# Designing a minibinder against a Marinobacter phosphohydrolase

A loop phenylalanine, next to a proline and a lysine, was the most distinctive residue of this site on a Marinobacter phosphohydrolase. The rest of the site lay mainly along helices, including a histidine-bearing stretch and an acidic one.

Target sequence: MGYSAQRTEISTHSGRYVDLANPQPESFLIEDIARGLSNTCRFGGQCSQFYSVAQHSVLVSHLVPKQHQMAALLHDGSEGYAPDLQTPLKAMLPEFKAIEERVQAAIFKRFGLPYPMDASIKEADQKALATERRDLTPWGEDYWPLLGDVKPLPFKITAMNPQEAFSAFMDRFYELADTLIFDNQSRIGYA

Starting 64-residue binder: ARFTLPFLTKEDFDAAIEFFEGFYDFEYDPDTGTYVYRSDDLEIFAYYDKKDKEYVFEFRRRRR

Predicted complex (target, then binder):
Amino acid sequence: MGYSAQRTEISTHSGRYVDLANPQPESFLIEDIARGLSNTCRFGGQCSQFYSVAQHSVLVSHLVPKQHQMAALLHDGSEGYAPDLQTPLKAMLPEFKAIEERVQAAIFKRFGLPYPMDASIKEADQKALATERRDLTPWGEDYWPLLGDVKPLPFKITAMNPQEAFSAFMDRFYELADTLIFDNQSRIGYA
Amino acid sequence: ARFTLPFLTKEDFDAAIEFFEGFYDFEYDPDTGTYVYRSDDLEIFAYYDKKDKEYVFEFRRRRR
């Protein structure tokens, strides 16, 4: 006999359900987050090749001070559940934005992370976006008010396929989680 | 999974070293031409890859 889902729940790869109307922190597994993010293309799929939110998240986690790196890795975690919408569309859909924010807060609570996020994460995200736009889209020379004068970083981005991105995300998560456990053996909220 | 950041020029590679030194204390090995960061959980190697003929940052999870 299978599980009978409520109308506000979505299924996840692990077989768990997440209630989008009232997301509970314990519903979130890192493997489900990574699966959703690695299968979700950035730019609404309008980029020149598949480039996942998971790969983006790994990159951003390397662009912030060490104490913020796990939050940076998970800064788009909700997009594994409320899929990435381009900013102009999301701005027209306030109920979607509200659902996305509740899911994001629940994920951060699950992993003991401060919410709202530190400003360095948004700054890193913009640097990543400028770099991704240069390397992975035809829009590298366009003006976007969101980016303003933010300069791309000096490295090239080579897109990973979904399984590569999933594995890279999981490796990064455990790398950061093991450091937190080791450095603060009783204080990181594993319950 | 292998996470890497390749570079076309030495100038861009050198700029990336300066950028990442804000977060990672690299040690340089002149015998291999490699910048190395090691913690208990992460290794970063930055070097010229002779096989692919490009400068690269390579990020590796370190197993405890």
């Amino acid at each position: 006999m299978g599980y009978s889902a409520q109308r506000t729940e979505i299924s996840t790869h692990s077989g768990r359900y997440v209630d989008l109307a009232n997301p509970q922190p314990e519903s979130f597994l890192i493997e489900d987050i990574a699966r959703g993010l690695s299968n979700t293309c950035r730019f609404g799929g309008q980029c020149s090749q598949f480039y996942s939110v998971a790969q983006h998240s790994v990159l951003v986690s390397h662009l912030v001070p060490k104490q913020h790196q796990m939050a940076a890795l998970l800064h788009d975690g909700s997009e594994g559940y409320a899929p990435d919408l381009q900013t102009p569309l999301k701005a027209m859909l306030p109920e979607f934005k509200a659902i996305e924010e509740r899911v994001q807060a629940a994920i951060f609570k699950r992993f003991g992370l401060p919410y709202p996020m530190d400003a360095s994460i948004k700054e890193a995200d913009q640097k990543a976006l400028a770099t991704e736009r240069r390397d992975l889209t035809p829009w590298g020379e366009d003006y976007w008010p969101l980016l303003g004068d933010v300069k791309p970083l000096p490295f090239k981005i080579t897109a990973m396929n979904p399984q590569e991105a999933f594995s890279a995300f999981m490796d990064r998560f455990y790398e950061l989680a093991d450091t937190l456990i080791f450095d603060n053996q009783s204080r990181i909220g594993y319950a | 999974a292998r996470f890497t950041l390749p570079f076309l020029t030495k100038e861009d590679f050198d700029a990336a070293i300066e950028f990442f030194e804000g977060f990672y204390d690299f040690e340089y090995d002149p015998d291999t031409g490699t910048y190395v960061y090691r913690s208990d959980d992460l290794e970063i190697f930055a070097y010229y890859d002779k096989k692919d003929k490009e400068y690269v940052f390579e990020f590796r999870r370190r197993r405890r």

All structures and binding outcomes here came from computation, not experiment. Each variant was made from the best design so far, called the baseline, and compared with it. Mutations always refer to the binder.

## 1. D12M, A16M and F23Y

With D12M, A16M and F23Y introduced, predicted affinity fell sharply. Binder Asp12 and, faintly, Ala16 had touched target Pro154, while Phe23, in the same binder helix, had rested on target Leu63, Val64 and Pro65. A hydroxyl may have suited that nonpolar patch poorly, but the variant had no reliable pose and no mutation could be singled out.

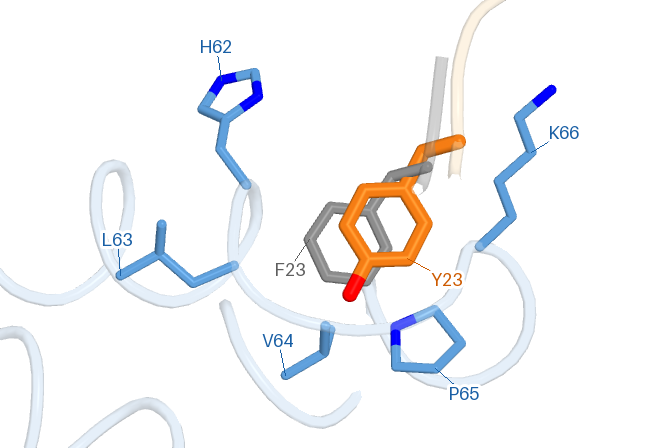
F23Y near target His62, Leu63, Val64, Pro65 and Lys66, with the old side chain gray, the new one orange and target residues blue. Dashes in these pictures mark polar contacts in a single prediction; only those that persist from model to model count as bonds in the text.

## 2. Y24K

Y24K sent predicted binding steeply down. Tyr24, in a binder loop, had hydrogen-bonded to target His62 and Gln69 and leaned on Lys66. No credible pose remained. Lysine probably could not replace the ring and its hydroxyl, and it brought positive charge to an already basic area.

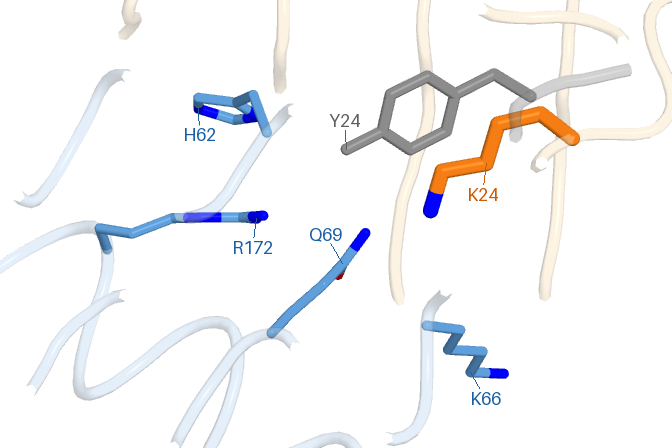
Y24K beside target His62, Lys66, Gln69 and Arg172.

## 3. L5S

With L5S in place, the binder fell far short of the baseline in predicted binding. Leu5, on the binder's first strand, had packed against target Phe155. Serine was probably too small and polar to cover that ring, and the complex could no longer be modelled with confidence.

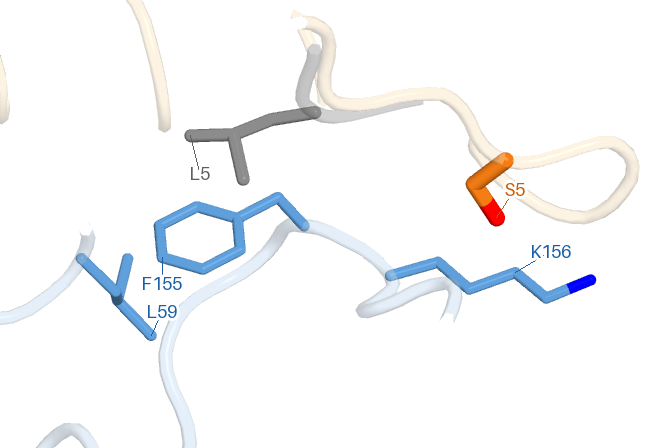
L5S overlaid on the earlier design's pose, with target Leu59, Phe155 and Lys156.

## 4. A1G, F20L and L42M

For A1G, F20L and L42M, predicted binding moved strongly downward. Binder Ala1 had touched target Ser167 and Ala168, with a backbone hydrogen bond to Asp171. Binder Phe20 had met target His62, Leu63 and Phe155, and binder Leu42 had met Glu175. Losing the aromatic ring was a plausible cause, but it was not tested alone and no dependable pose emerged.

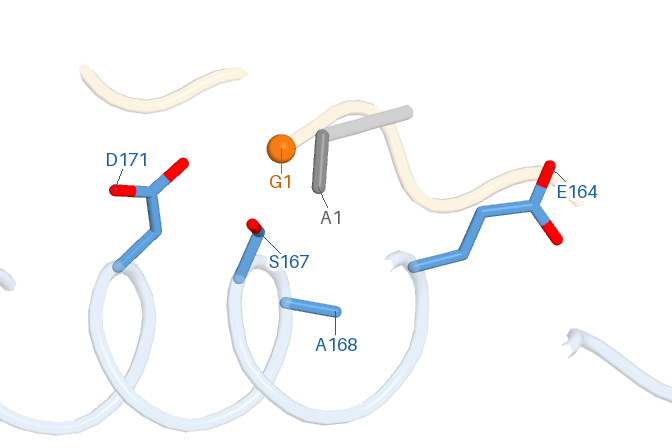
A1G near target Glu164, Ser167, Ala168 and Asp171.

## 5. S39Y and D40A

Given S39Y and D40A, the binder was expected to bind better, and this variant became the baseline. Ser39, on the binder's third strand, had made no steady contact. Tyrosine reached target Thr179, Phe182 and Asp183, hydrogen-bonding to the last. In the adjoining binder loop, Asp40 had only grazed target Phe182, whereas alanine packed against it and Thr179.

Added packing and the removal of a negative charge near an acidic helix could both have helped. The gain came even though binder Asp41 lost a hydrogen bond to target Thr179.

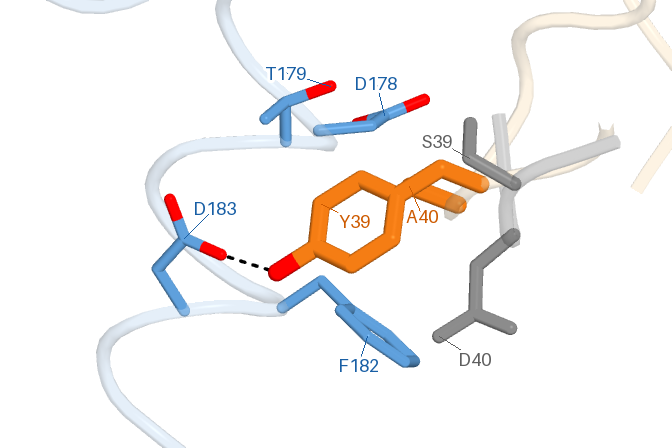
S39Y and D40A with target Asp178, Thr179, Phe182 and Asp183.

## 6. A40F, F59Q and R61K

A40F, F59Q and R61K left predicted affinity greatly diminished. Binder Ala40 had sat against target Thr179 and Phe182. On the binder's fifth strand, Phe59 had contacted target His62, and Arg61 had lain along Asp171, Tyr174 and Glu175, forming a salt bridge with Asp171. With no trustworthy pose, crowding at position 40 could not be separated from lost packing along the strand.

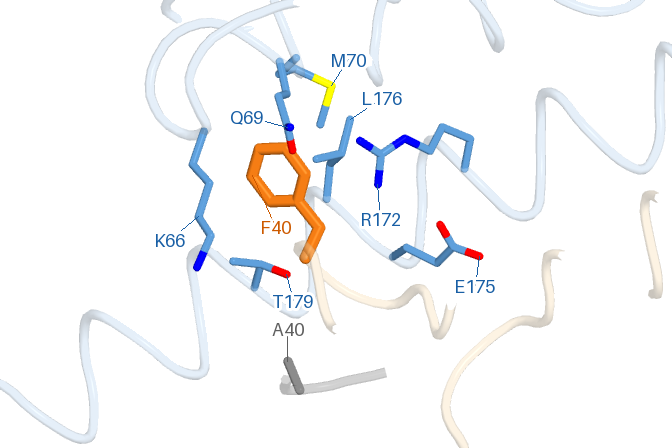
A40F overlaid on the earlier design's pose, with target Lys66, Gln69, Met70, Arg172, Glu175, Leu176 and Thr179.

## 7. L42N

With L42N introduced, modelled affinity dropped sharply. Leu42, on the binder's fourth strand, had only brushed target His62, Arg172 and Glu175. Asparagine added hydrogen bonds to target Thr179 and the Glu175 backbone, so the contacts did not explain the loss. Shielding a polar group from water may have cost more than those bonds returned.

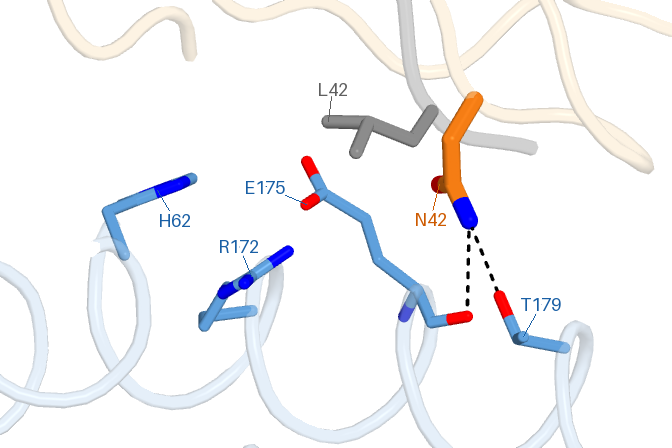
L42N among target His62, Arg172, Glu175 and Thr179.

## 8. L42R

L42R took predicted binding far down. Where leucine had made only light contact, arginine formed a salt bridge with target Glu175 and a hydrogen bond to Gln69, but also approached the like charge of Arg172. Binder Ala1 lost its backbone bond to target Asp171. Together with L42N, this suggested that position 42 preferred leucine to a polar side chain, even one that found partners.

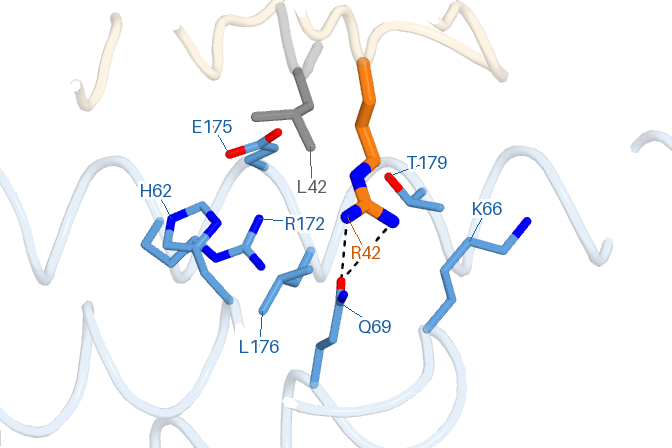
L42R with target His62, Lys66, Gln69, Arg172, Glu175, Leu176 and Thr179.

## 9. F3K, L5F and A40N

Carrying F3K, L5F and A40N, the binder badly underperformed the baseline in the prediction. Binder Phe3 had nestled among target Val58, Leu59, His62 and Met160, a largely nonpolar setting that probably disfavored lysine. However, the binder residues facing target Phe155 and Phe182 changed too, and no convincing pose was found to distinguish the effects.

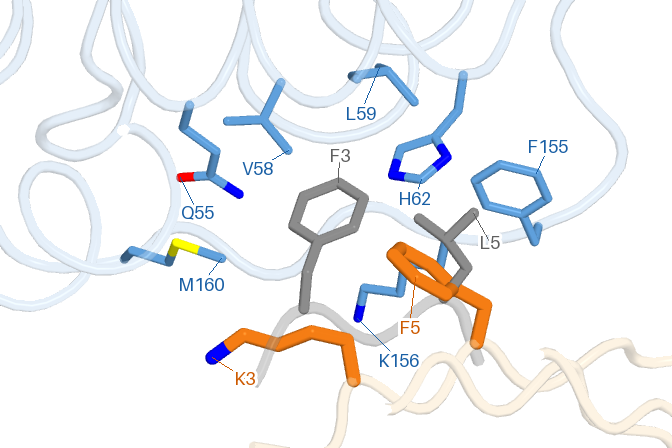
F3K and L5F near target Gln55, Val58, Leu59, His62, Phe155, Lys156 and Met160.

## 10. A1T, L5V and Y39K

The predicted direction for A1T, L5V and Y39K was steeply downward. Threonine enlarged the binder's first residue, valine shortened the side chain facing target Phe155, and lysine removed the ring that had lain on target Thr179, Phe182 and Asp183. Any of these could have contributed, and the pose was too uncertain to interpret.

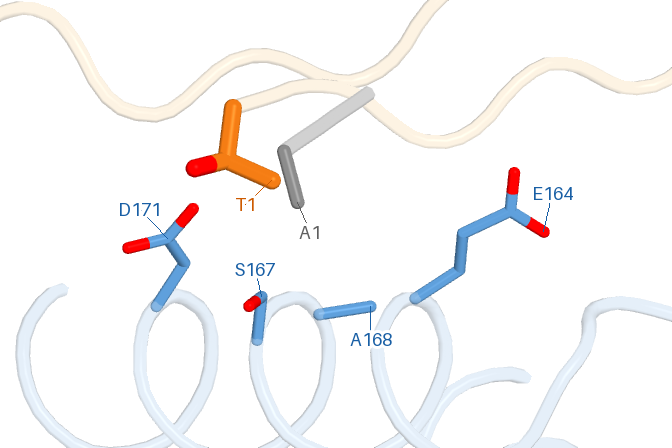
A1T overlaid on the earlier design's pose, with target Glu164, Ser167, Ala168 and Asp171.

## 11. L5P and F20V

Given L5P and F20V, the binder was predicted to bind much worse. Binder Leu5 had covered target Phe155, and binder Phe20 had contacted His62 and Leu63. Proline may have disturbed the strand, and valine offered less reach than phenylalanine. No reliable pose was available to check either idea.

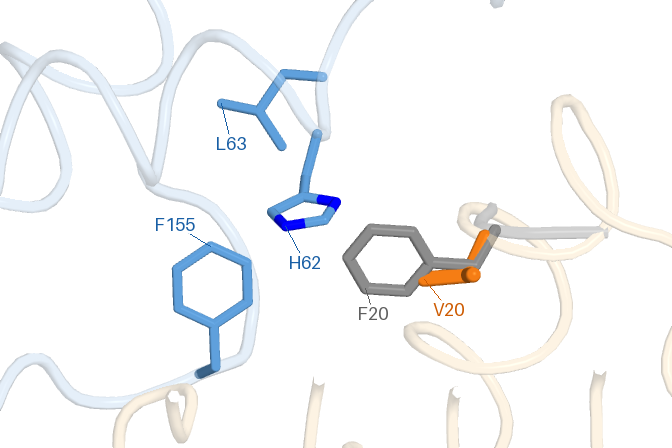
F20V overlaid on the earlier design's pose, with target His62, Leu63 and Phe155.

## 12. A1V and A16E

Under A1V and A16E, computed affinity was much reduced. Binder Ala1 had fitted against target Ser167 and Ala168, and binder Ala16 had lain just at the edge of Pro154. Extra bulk at the terminus or charge beside the nonpolar loop might have been responsible, but the binder could not be placed confidently.

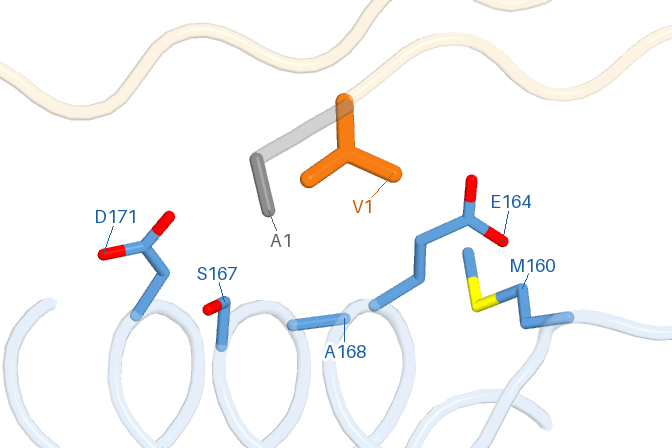
A1V overlaid on the earlier design's pose, with target Met160, Glu164, Ser167, Ala168 and Asp171.

## 13. D12E

With D12E introduced, predicted affinity rose, and the mutation was carried forward. In the binder helix, aspartate had touched target Pro154, while the longer glutamate packed against Phe155. Binder Phe7 gained a backbone hydrogen bond to target Lys156, and binder Pro6 reached Thr158. Binder Ala1 traded its earlier contacts for target Glu164. The extra methylene seemed to allow a better fit along the target loop without changing the charge.

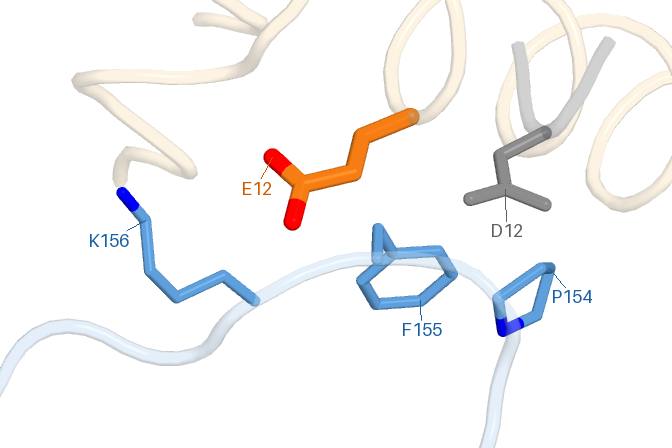
D12E beside target Pro154, Phe155 and Lys156.

## 14. A1T, F23I and Y24M

A1T, F23I and Y24M drove predicted binding far down. Binder Ala1 had touched target Glu164, Phe23 had packed on target Leu63 and Val64, and Tyr24 had hydrogen-bonded to target His62 and Gln69. Methionine lacked tyrosine's hydroxyl, so the result was consistent with Y24K. Still, the mutations came together and gave no credible pose.

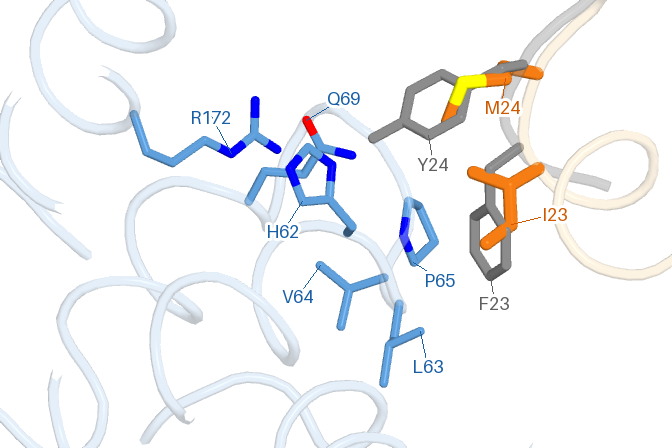
F23I and Y24M overlaid on the earlier design's pose, with target His62, Leu63, Val64, Pro65, Gln69 and Arg172.

## 15. A1G, F19V and G22Q

With A1G, F19V and G22Q in place, the binder outperformed the baseline in predicted binding and replaced it. Binder Gly1 left target Glu164 and made backbone hydrogen bonds to Ser167 and Asp171. Binder Val19 kept phenylalanine's contacts with target Pro154 and Phe155 but gave up Leu63 and Leu153. Position 22 made no steady contact before or after, though glutamine generally favors a helix more than glycine does.

Elsewhere, binder Phe3 picked up target Met160, Leu8 picked up Phe155, and Phe20 picked up His62. The smaller residues may have let the binder settle differently, but the credit belonged to the set.

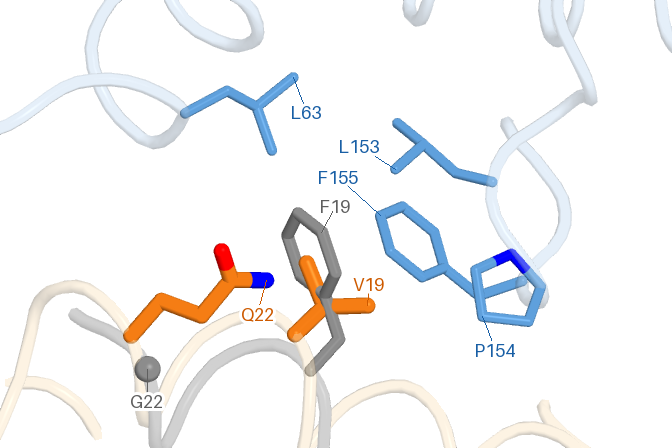
F19V and G22Q with target Leu63, Leu153, Pro154 and Phe155.

## 16. R2P and P6T

For R2P and P6T, predicted binding moved downward. Binder position 2 only skimmed target Met160 and Ala168 as either residue. Binder Pro6 had packed against target Thr158, whereas threonine made a backbone hydrogen bond to Lys156. Binder Phe7 shifted from target Lys156 and Thr158 to Pro154 and Phe155, and binder Leu8 lost Phe155. This rearranged loop may have fitted less well, although neither mutation was isolated.

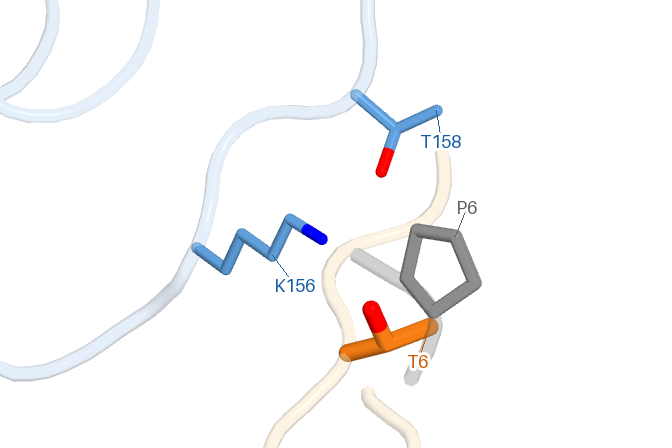
P6T beside target Lys156 and Thr158.

## 17. L5Y, E12T and F20Y

Given L5Y, E12T and F20Y, the binder was expected to bind far worse. The original residues had all packed on target Phe155. Binder Glu12 had also formed a salt bridge with target Lys156, and binder Phe20 had touched His62. Losing that charge pair and adding hydroxyls around the ring were plausible causes, left unresolved without a dependable pose.

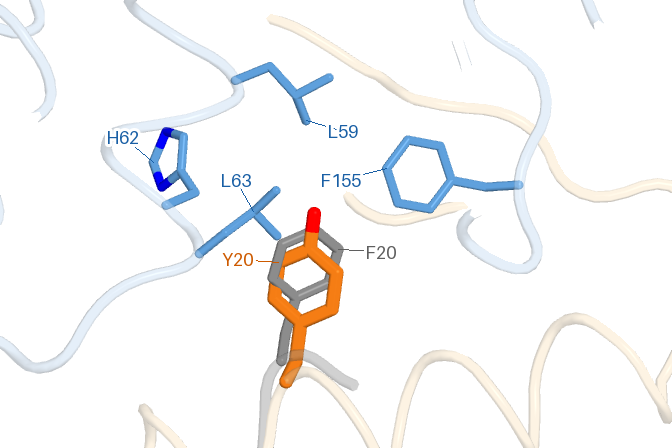
F20Y near target Leu59, His62, Leu63 and Phe155.

## The resulting design

Variant 15 was the best overall, carrying A1G, D12E, F19V, G22Q, S39Y and D40A. Its interface was modelled with confidence, and it was predicted to bind far better than the starting design.

Final sequence: GRFTLPFLTKEEFDAAIEVFEQFYDFEYDPDTGTYVYRYADLEIFAYYDKKDKEYVFEFRRRRR

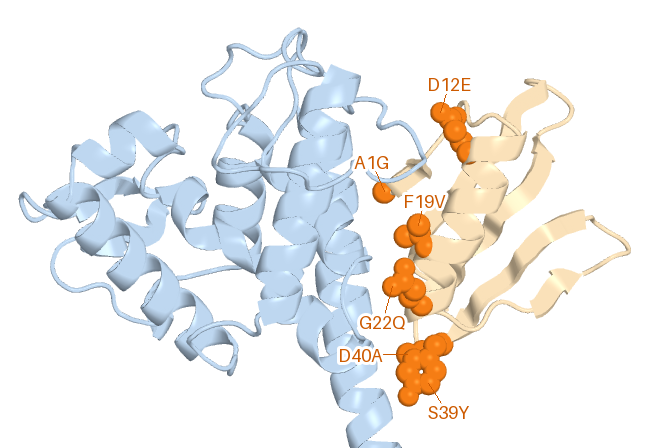
The whole final complex, with the target pale blue, the binder pale orange and side chains that differ from the start as orange spheres.

## What the target wanted

The predictions favored nonpolar cover for target Phe155, supplied by binder Leu5, Leu8, Ala16, Val19 and Phe20, with Glu12 packing alongside and pairing with target Lys156. Around target His62 and its neighbors, they favored keeping the binder's aromatic Phe3, Phe20, Phe23, Tyr24 and Phe59. Along the acidic helix, the best design set Tyr39 and a small Ala40 against target Thr179 and Phe182, kept Leu42 and Arg61, and bonded through the backbone of Gly1.

Single mutations gave the firmest guidance, favoring glutamate over aspartate at binder position 12 and disfavoring serine at 5, lysine at 24, and asparagine or arginine at 42. The other preferences rested on contacts and grouped mutations. At position 42 in particular, extra hydrogen bonds or a salt bridge did not translate into better predicted binding.